# An antibody Fv against a DUF2442 domain-containing protein

## The starting design

The target is a DUF2442 domain-containing protein from Bacillales, possibly just one domain of it. All structures and changes in binding here come from computation, not measurement.

Target sequence: MRITSVIPTRNFKLLLVFDMQEYRIVDIRKFLKDDSGLLAEVRDDLELFLQVTLDDIAGTVCWPNGVDFEPALLYQECMDVDFP

Starting design: VH: EVQLVESGPALVKPTQTLTLTCSFSGFSLSTGDVALSWIRQPPGKALEWLALIYSYGGKDYITYSSSLKTRLTISKDTSKSQVVLTMTNMDPVDTATYYCARSPGPNPLSRFGFDLWGRGTLVTVSS VL: QPVLTQPPSASGTPGQRVTISCSGSSSNKEIRVVSWYQQVPGTAPKLLIYGASNRPSGVPDRFSGSKSATSASLAISGLQSEDEADYYCAAKLRRDSLDLVFGGGTKLTVL

The predicted pose of the binder on its target:
């Protein structure tokens, strides 16, 4: 399972495309609500959050502070969104 | 020519502070394309990563090994093309060859590995 | 502190295929961002494999890498005497820190 596209929003959501052309929305504030340290920086700092990039070698998203996630964990936490 | 060169004292007494300098040429840290790390290797033992610095979006990102973070400080001097590591309270177990190494950005530890290494500098900690 | 385990030694004769394993713990955490390094004694390490299976420019295609959930493997086909060296894997084991962990190293002897 691989993430092939990411778009962050200003309200801490990620729009994700997975390798079967499945689209998901993840609420990062909810996903990381009980976390601390580097994970809390991603949850709480909008400037850092918006700098998310796709690591196309690992097939996942990452932030400049080094945080990344297993794609299956993000897939399990998303809302399913139909696109035309 | 792309190069990394480590410099610092060959001998340090226990409890002293070690300062190591990595001089780099042929690339820039200011564009976010690469990061620099310090990695050490005690004689006959495994490699151990110590610290990383890189610049992205006008901001410096610094990460330390969790086990050594209270003893380490890394900084850069862009005007001199140098990165400096300071390690406090040296002990004989810290005797090692210290390497400066480069990795690609923007998340260098997640993507690309260390594609350029200096020759290393041996630091012996002995009374 | 997480550990990457490698066999302390491996050997082969010229022309053979040799594999070197790199294993994380049996916990639920996966190894990520696997890279492999060759170190000739007295020299700095050289990158052989990044992203578990990618070769940088200049590394012969007889070097290959693979990965499962908790382990990685470096394979050297067509073994040559110049392949005699120490080999290290490195991986990221925790998602909540940037700590890169090196394996203990494997001394490869070419008989």
């Amino acid at each position: 399972m691989r993430i092939t596209s990411v778009i962050p929003t200003r309200n801490f959501k990620l729009l994700l495309v997975f390798d079967m052309q499945e689209y998901r929305i993840v609420d990062i504030r909810k996903f990381l609500k009980d976390d601390s340290g580097l994970l809390a920086e991603v949850r709480d700092d909008l400037e850092l959050f918006l700098q998310v990039t796709l690591d196309d070698i690992a097939g996942t998203v990452c932030w400049p502070n080094g945080v990344d996630f297993e794609p299956a964990l993000l897939y399990q936490e998303c809302m399913d969104v139909d696109f035309p | 020519e792309v190069q990394l060169v480590e410099s610092g004292p060959a001998l340090v007494k226990p409890t002293q502070t070690l300062t190591l300098t990595c001089s780099f040429s042929g690339f820039s840290l200011s564009t976010g394309d690469v990061a620099l790390s310090w990695i050490r290797q005690p004689p006959g033992k495994a490699l151990e990563w110590l610290a990383l610095i890189y610049s992205y979006g006008g901001k410096d990102y610094i990460t330390y090994s969790s086990s050594l973070k209270t003893r380490l400080t890394i900084s850069k001097d862009t005007s001199k093309s140098q990165v400096v590591l300071t390690m406090t309270n040296m002990d004989p177990v810290d005797t090692a060859t210290y390497y400066c190494a480069r990795s690609p950005g923007p998340n260098p530890l997640s993507r690309f590995g260390f594609d350029l290494w200096g020759r290393g500098t041996l630091v012996t900690v002995s009374s | 502190q997480p550990v990457l385990t490698q066999p302390p030694s491996a050997s082969g004769t010229p022309g053979q295929r040799v594999t070197i394993s790199c294993s994380g713990s049996s916990s639920n955490k996966e190894i990520r961002v696997v890279s492999w390094y060759q170190q000739v004694p007295g020299t700095a390490p050289k990158l052989l494999i990044y992203g578990a299976s990618n070769r940088p420019s200049g590394v012969p295609d007889r070097f290959s890498g693979s990965k499962s959930a908790t382990s990685a493997s470096l394979a050297i086909s067509g073994l040559q005497s110049e392949d005699e060296a120490d080999y290290y894997c490195a991986a990221k084991l925790r998602r909540d820190s940037l700590d890169l962990v090196f394996g203990g190293g494997t001394k490869l002897t070419v008989l």

Numbering is sequential along each chain, not by an antibody scheme.

The Fv sits mostly on target loops. In CDR-H2, heavy-chain Y54, Y56 and Y61 gather around target P64. In CDR-H3, heavy-chain N107 lies against target C62, S110 and R111 engage target D55, and F112 covers target I57. Light-chain R32 and K92 form salt bridges with target D68, while light-chain R95, D96 and L98 rest on target F69, L39 and G66, respectively.

## The light-chain loops and CDR-H3

Step 1 makes light-chain E30->Y/R95->H, and the modelled interface improves. E30 only grazed target E70, a like charge; the tyrosine packs against it, plausibly replacing repulsion with useful contact. H95 keeps the arginine's contact with target F69 and adds a hydrogen bond to the backbone of target E70. Either edit could be responsible, and both enter the running best.

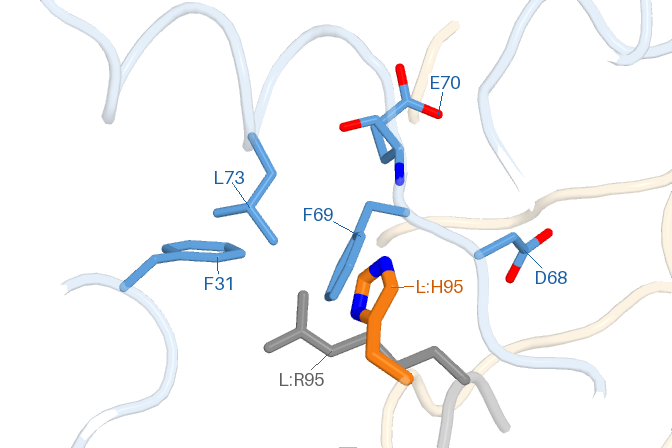
Light-chain R95->H near target D68, F69 and E70, with the old side chain gray, the new one orange and target residues blue. Here and below, any dashes link polar atoms that lie close in one sampled model; only those that persist from model to model count as bonds in the text.

Step 2, heavy-chain S55->Y/N107->S with light-chain D99->E, is predicted to boost binding. Neither heavy-chain position 55 nor light-chain position 99 touches the target steadily, before or after. N107 was brushing target D55, C62, W63 and P64, whereas the serine brushes only C62, on which heavy-chain L109 now packs. A smaller residue may let CDR-H3 settle, though no edit is isolated. All three carry forward.

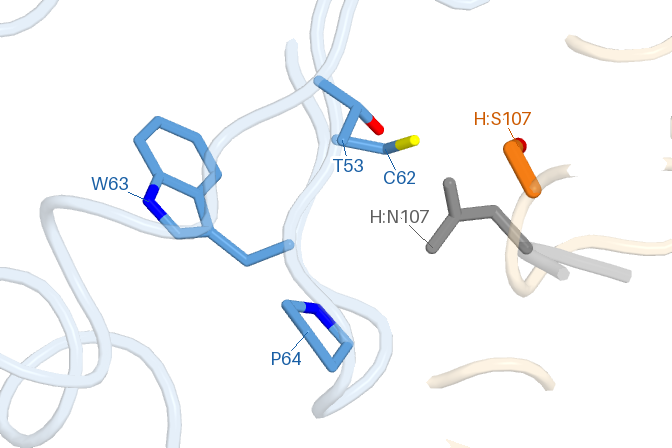
Heavy-chain N107->S beside target T53, C62, W63 and P64.

With heavy-chain G32->S/Y54->N/S107->N and light-chain Y30->G in step 3, predicted affinity falls sharply. The model cannot place this variant reliably. Heavy-chain Y54 had hydrogen-bonded to the backbone of target P64, and light-chain Y30 had covered target E70. Removing aromatic rings from both ends of the site is a plausible cause, and the edits are dropped.

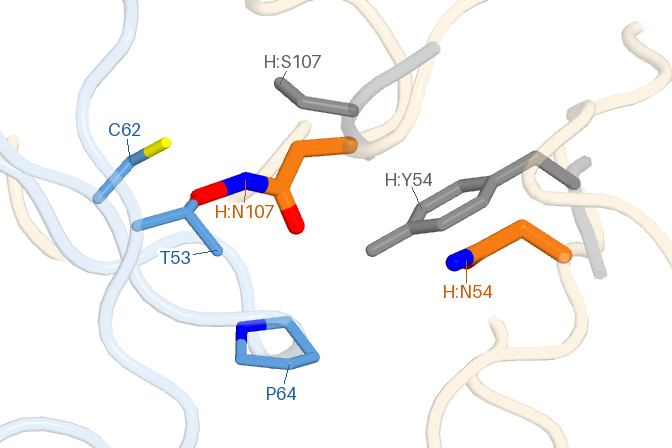
Heavy-chain S107->N and Y54->N, with target T53, C62 and P64.

Step 4 tries light-chain I31->R/H95->R, leaving predicted binding about level. Position 31 only skims target E70 with either side chain. R95 gains a salt bridge to target D35 but gives up the histidine's bond to the target E70 backbone, and heavy-chain R111 loses its salt bridges to target D55 and D56. Gains and losses appear to cancel, so the running best is unchanged.

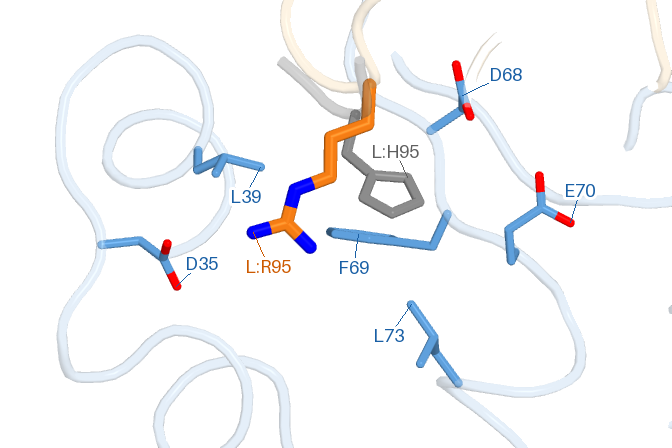
Light-chain H95->R among target D35, L39, D68, F69 and E70.

## CDR-H2 and the neighbouring loops

After heavy-chain G57->D/F112->A in step 5, the design is more likely to bind, by the model. The aspartate hydrogen-bonds to target Q51, where glycine made no lasting contact. The alanine scarcely reaches target I57, which the phenylalanine had covered. Heavy-chain S110 gains a backbone hydrogen bond to target D55 as heavy-chain R111 releases D55 and D56. The new polar bonds may outweigh the lost contacts, and both edits are kept.

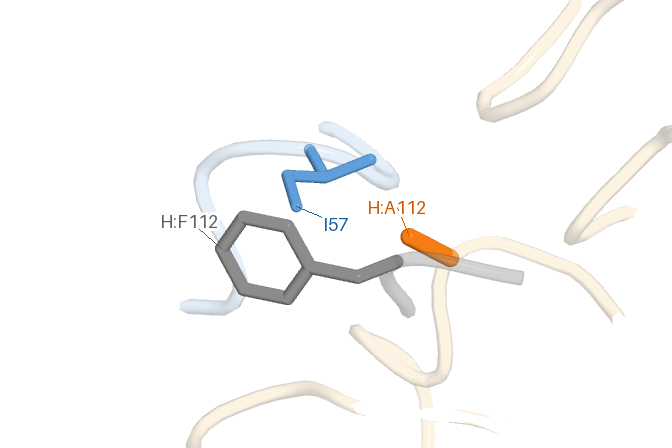
Heavy-chain F112->A next to target I57.

Step 6 combines heavy-chain Y54->S with light-chain G51->S/D96->G/L98->M, and the modelled interface deteriorates badly. Heavy-chain S54 no longer bonds to the backbone of target P64, probably being too short, and light-chain G96 has no side chain to lay on target L39. Light-chain M98 still covers target G66 and S51 now packs on target I57, but backbone hydrogen bonds to target D55 and D68 disappear. The set is discarded.

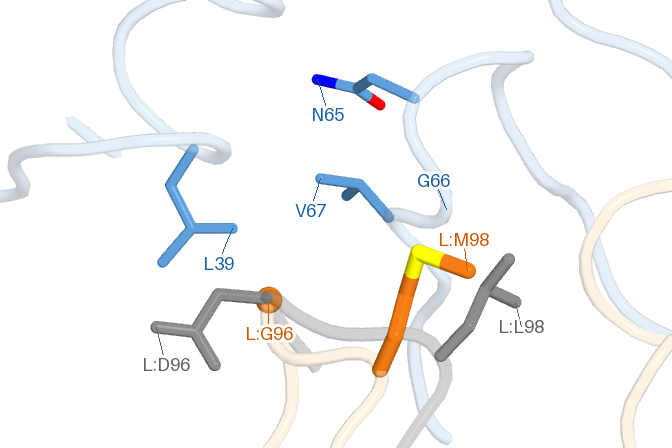
Light-chain L98->M and D96->G, with target L39, N65, G66 and V67.

In step 7, heavy-chain Y61->H/L109->T is predicted to diminish binding. Y61 lay across target P64 and N65, while the smaller histidine only glances off P64. T109 packs on target C62 as the leucine did, so the lost tyrosine surface is the likelier cause. Light-chain H95 also loses its bond to the target E70 backbone. Neither edit is retained.

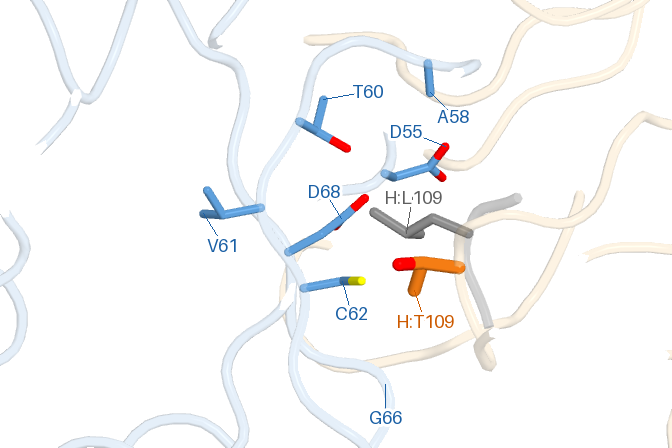
Heavy-chain L109->T near target D55, A58, C62 and D68.

Heavy-chain Y56->F/S107->A with light-chain K92->D, step 8, makes binding much less likely, by the model. No dependable pose emerges. The heavy-chain edits each remove just a hydroxyl. Light-chain K92, however, had a salt bridge to target D68 and a hydrogen bond to the target G66 backbone. Placing an acid opposite D68 is the leading suspect, and the running best stands.

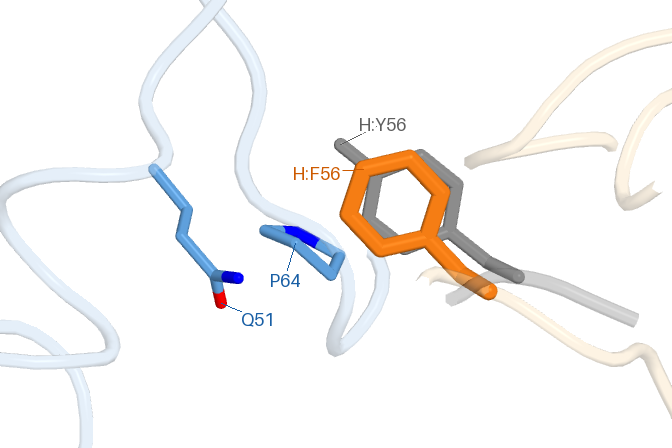
Heavy-chain Y56->F beside target Q51 and P64.

## Around target D68 and I57

Step 9 pairs heavy-chain S110->N with light-chain R32->E, and predicted affinity falls steeply. Light-chain R32 had bridged to target D68 and packed on target E70. The glutamate, presumably repelled by these acids, only brushes target A58. Heavy-chain N110 loses the serine's hold on target D55. Light-chain Y30 picks up a hydrogen bond to target D68, apparently too little to compensate, and the pair is dropped.

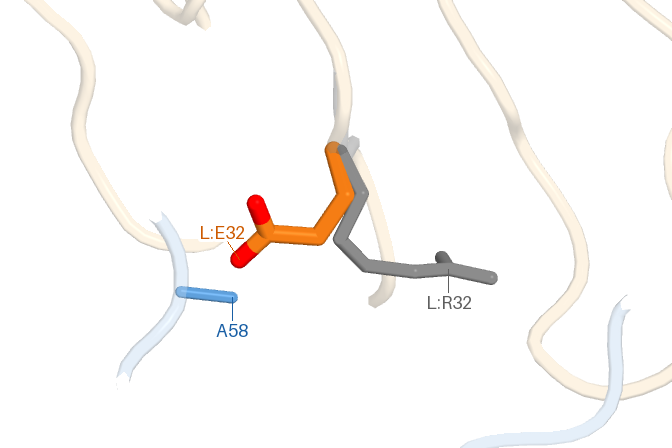
Light-chain R32->E near target A58, with the old binder laid onto the new pose.

For step 10, light-chain I31->L/Y50->N/H95->N/S97->D, the modelled interface deteriorates greatly. H95 had packed on target D68 and F69 and bonded to the backbone at target D68 and E70; the asparagine trades all this for contact with target L39. Light-chain N50 lets go of target I57, while L31 and D97 remain marginal. Losing the grip on the target's D68–E70 stretch probably matters most. None of these edits is kept.

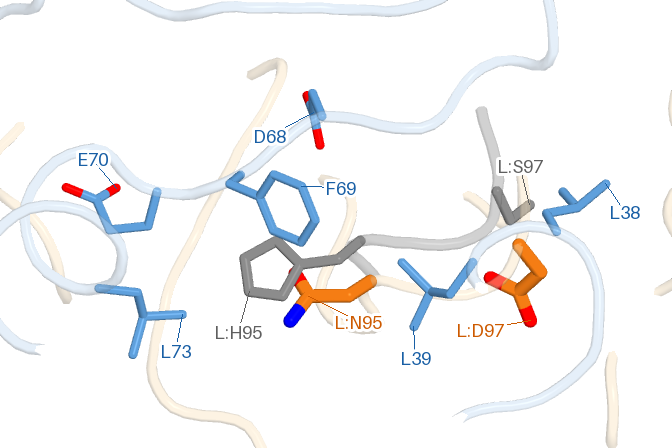
Light-chain H95->N and S97->D, with target L38, L39, D68, F69 and E70.

Step 11 brings heavy-chain T31->S/L109->T together with light-chain A52->S/H95->R, and predicted affinity rises. Heavy-chain T109 stays on target C62 and now hydrogen-bonds to target D68, which leucine's side chain cannot do. Light-chain R95 bridges to target D35, keeping the backbone bond to target D68 but not E70. Neither new serine makes steady contact, and light-chain V33 packs on target I57 and A58 as Y50 leaves I57. T109 and R95 each appeared earlier without a gain, so their value seems to depend on accompanying edits. All four join the running best.

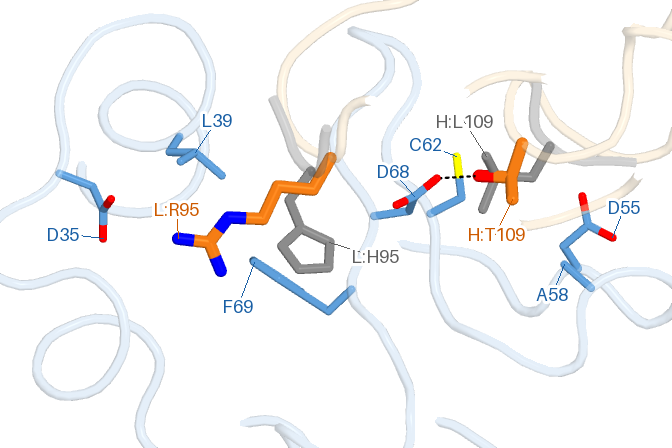
Light-chain H95->R and heavy-chain L109->T, with target D35, C62, D68 and F69.

Heavy-chain P106->T with light-chain S97->G, in step 12, is predicted to diminish binding substantially. P106 had packed on target I57, but the threonine finds no stable contact; light-chain position 97 stays peripheral. The pose moves, breaking the hydrogen bond from heavy-chain T109 to target D68. Proline may hold CDR-H3 in shape, although the glycine could also loosen CDR-L3. Both edits are dropped.

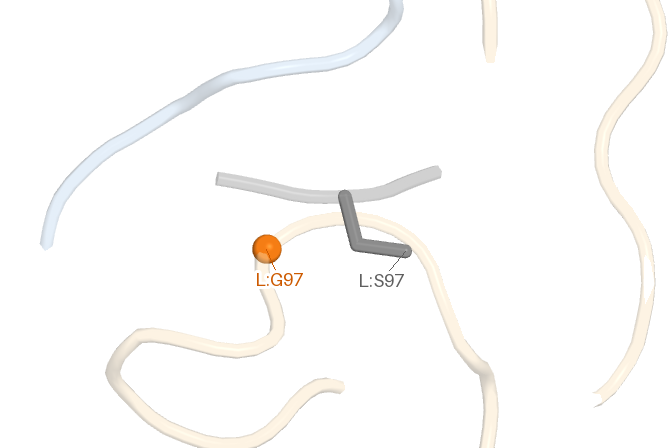
Light-chain S97->G, with the old binder laid onto the new pose and no target residue near enough to draw.

Step 13 tests light-chain Y30->F/K92->E/D96->F, and the design is far less likely to bind, by the model. Its placement is too uncertain to read contacts. Y30 had rested on target E70 and D96 on target L39, while K92 held target G66 and D68. As in step 8, an acid replaces this lysine, again suggesting repulsion from D68 without isolating it. The running best stays.

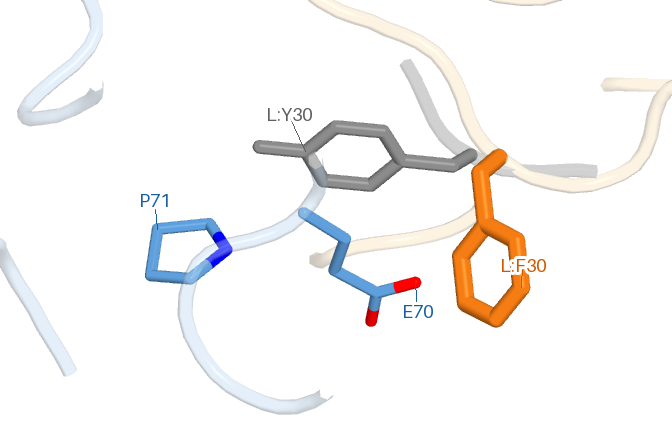
Light-chain Y30->F by target E70 and P71, with the variant laid onto the earlier design's pose.

## The heavy-chain loops at target D55 and P64

With heavy-chain Y61->R/S107->R in step 14, the modelled interface deteriorates markedly. R61 leaves target P64 and N65 for a salt bridge to target E41. R107 bridges to target D55 and D68, where the serine had hydrogen-bonded to D55. Yet the Fv shifts, separating heavy-chain Y54, D57 and P106 from their respective target partners, P64, Q51 and I57. The new charge pairs seem to come at the cost of fit, and are not kept.

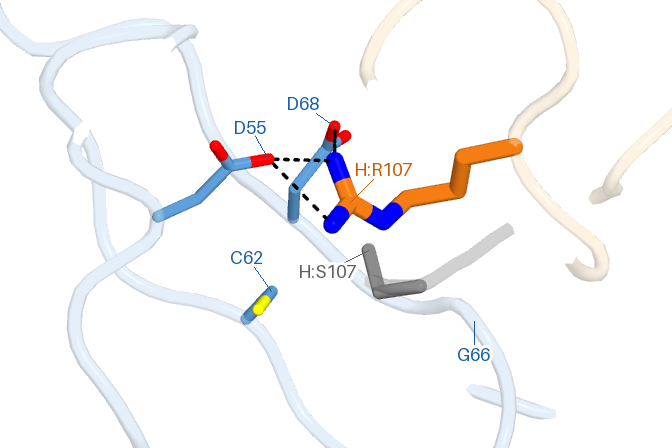
Heavy-chain S107->R among target D55, C62, G66 and D68, with the old binder laid onto the new pose.

Predicted affinity falls a long way in step 15, heavy-chain S110->A with light-chain D96->I. The model settles on no trustworthy pose. Heavy-chain S110 had hydrogen-bonded to target D55 through both backbone and side chain, and alanine lacks the hydroxyl. Replacing light-chain D96 beside target L39 may contribute too. The edits are set aside.

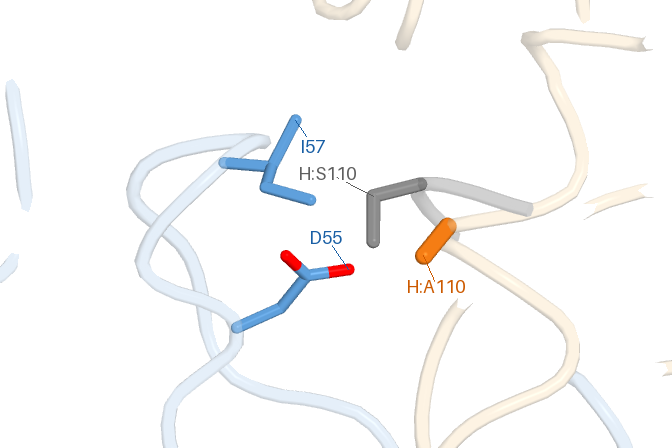
Heavy-chain S110->A next to target D55 and I57.

Step 16, heavy-chain Y56->Q/S107->T, leaves the design less likely to bind, by the model. Q56 still packs on target P64, and T107 keeps the serine's contacts with target D55 and C62. Heavy-chain T109 stops packing on target D68, while P108 reaches target P64. These small differences do not clearly explain the decline, and the running best remains.

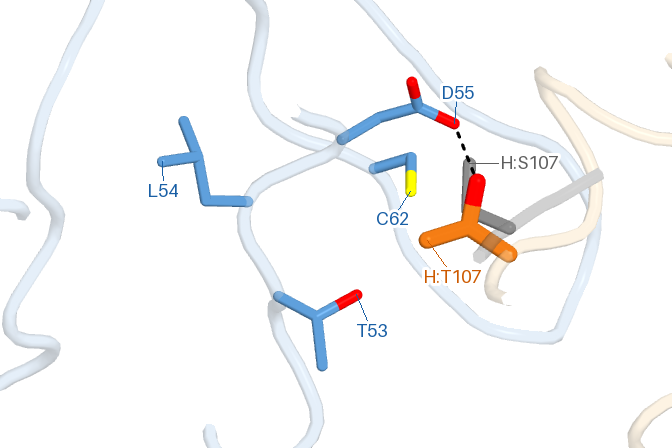
Heavy-chain S107->T beside target T53, L54, D55 and C62.

In step 17, heavy-chain Y56->D/S110->L with light-chain D96->P is predicted to diminish binding severely. No convincing complex forms in the model. The heavy-chain edits remove a ring from target P64 and a hydroxyl from target D55, and the proline may distort CDR-L3 near target L39. Any of these could be responsible, and none is carried forward.

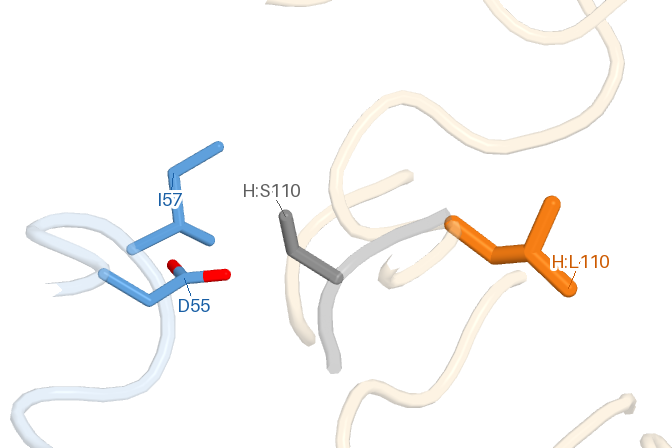
Heavy-chain S110->L by target D55 and I57, with the variant laid onto the earlier design's pose.

## The final design

The overall best comes from step 11 and carries the edits of steps 1, 2, 5 and 11, with light-chain position 95 back at arginine. It is predicted to bind far better than the start, and its interface is modelled with confidence.

Final design: VH: EVQLVESGPALVKPTQTLTLTCSFSGFSLSSGDVALSWIRQPPGKALEWLALIYYYDGKDYITYSSSLKTRLTISKDTSKSQVVLTMTNMDPVDTATYYCARSPGPSPTSRAGFDLWGRGTLVTVSS VL: QPVLTQPPSASGTPGQRVTISCSGSSSNKYIRVVSWYQQVPGTAPKLLIYGSSNRPSGVPDRFSGSKSATSASLAISGLQSEDEADYYCAAKLRRDSLELVFGGGTKLTVL

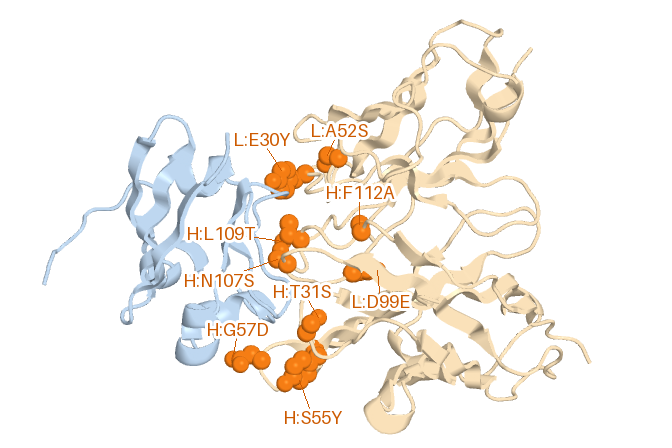
The whole final complex, with the target pale blue, the binder pale orange and side chains that differ from the start as orange spheres.

## What this target wants

The predictions favor positive and hydrogen-bonding side chains around target D68: light-chain R32 and K92, and heavy-chain T109. Beside them, light-chain position 95 suits arginine or histidine, both of which pack on target F69 and bond to the target backbone. Target D55 favors small hydroxyl residues, with serine at heavy-chain positions 107 and 110.

The remaining surface favors close packing. Heavy-chain Y54, Y56 and Y61 surround target P64, with heavy-chain D57 bonding to target Q51. Heavy-chain P106 and light-chain V33 cover target I57, and light-chain Y30, D96 and L98 lie on target E70, L39 and G66, respectively.

The predictions disfavor acids at light-chain positions 32 and 92, replacing the CDR-H2 tyrosines, heavy-chain P106, heavy-chain S110 or light-chain D96, and adding salt bridges that displace the pose. Because every step combines edits, these preferences are inferences from patterns, not isolated effects.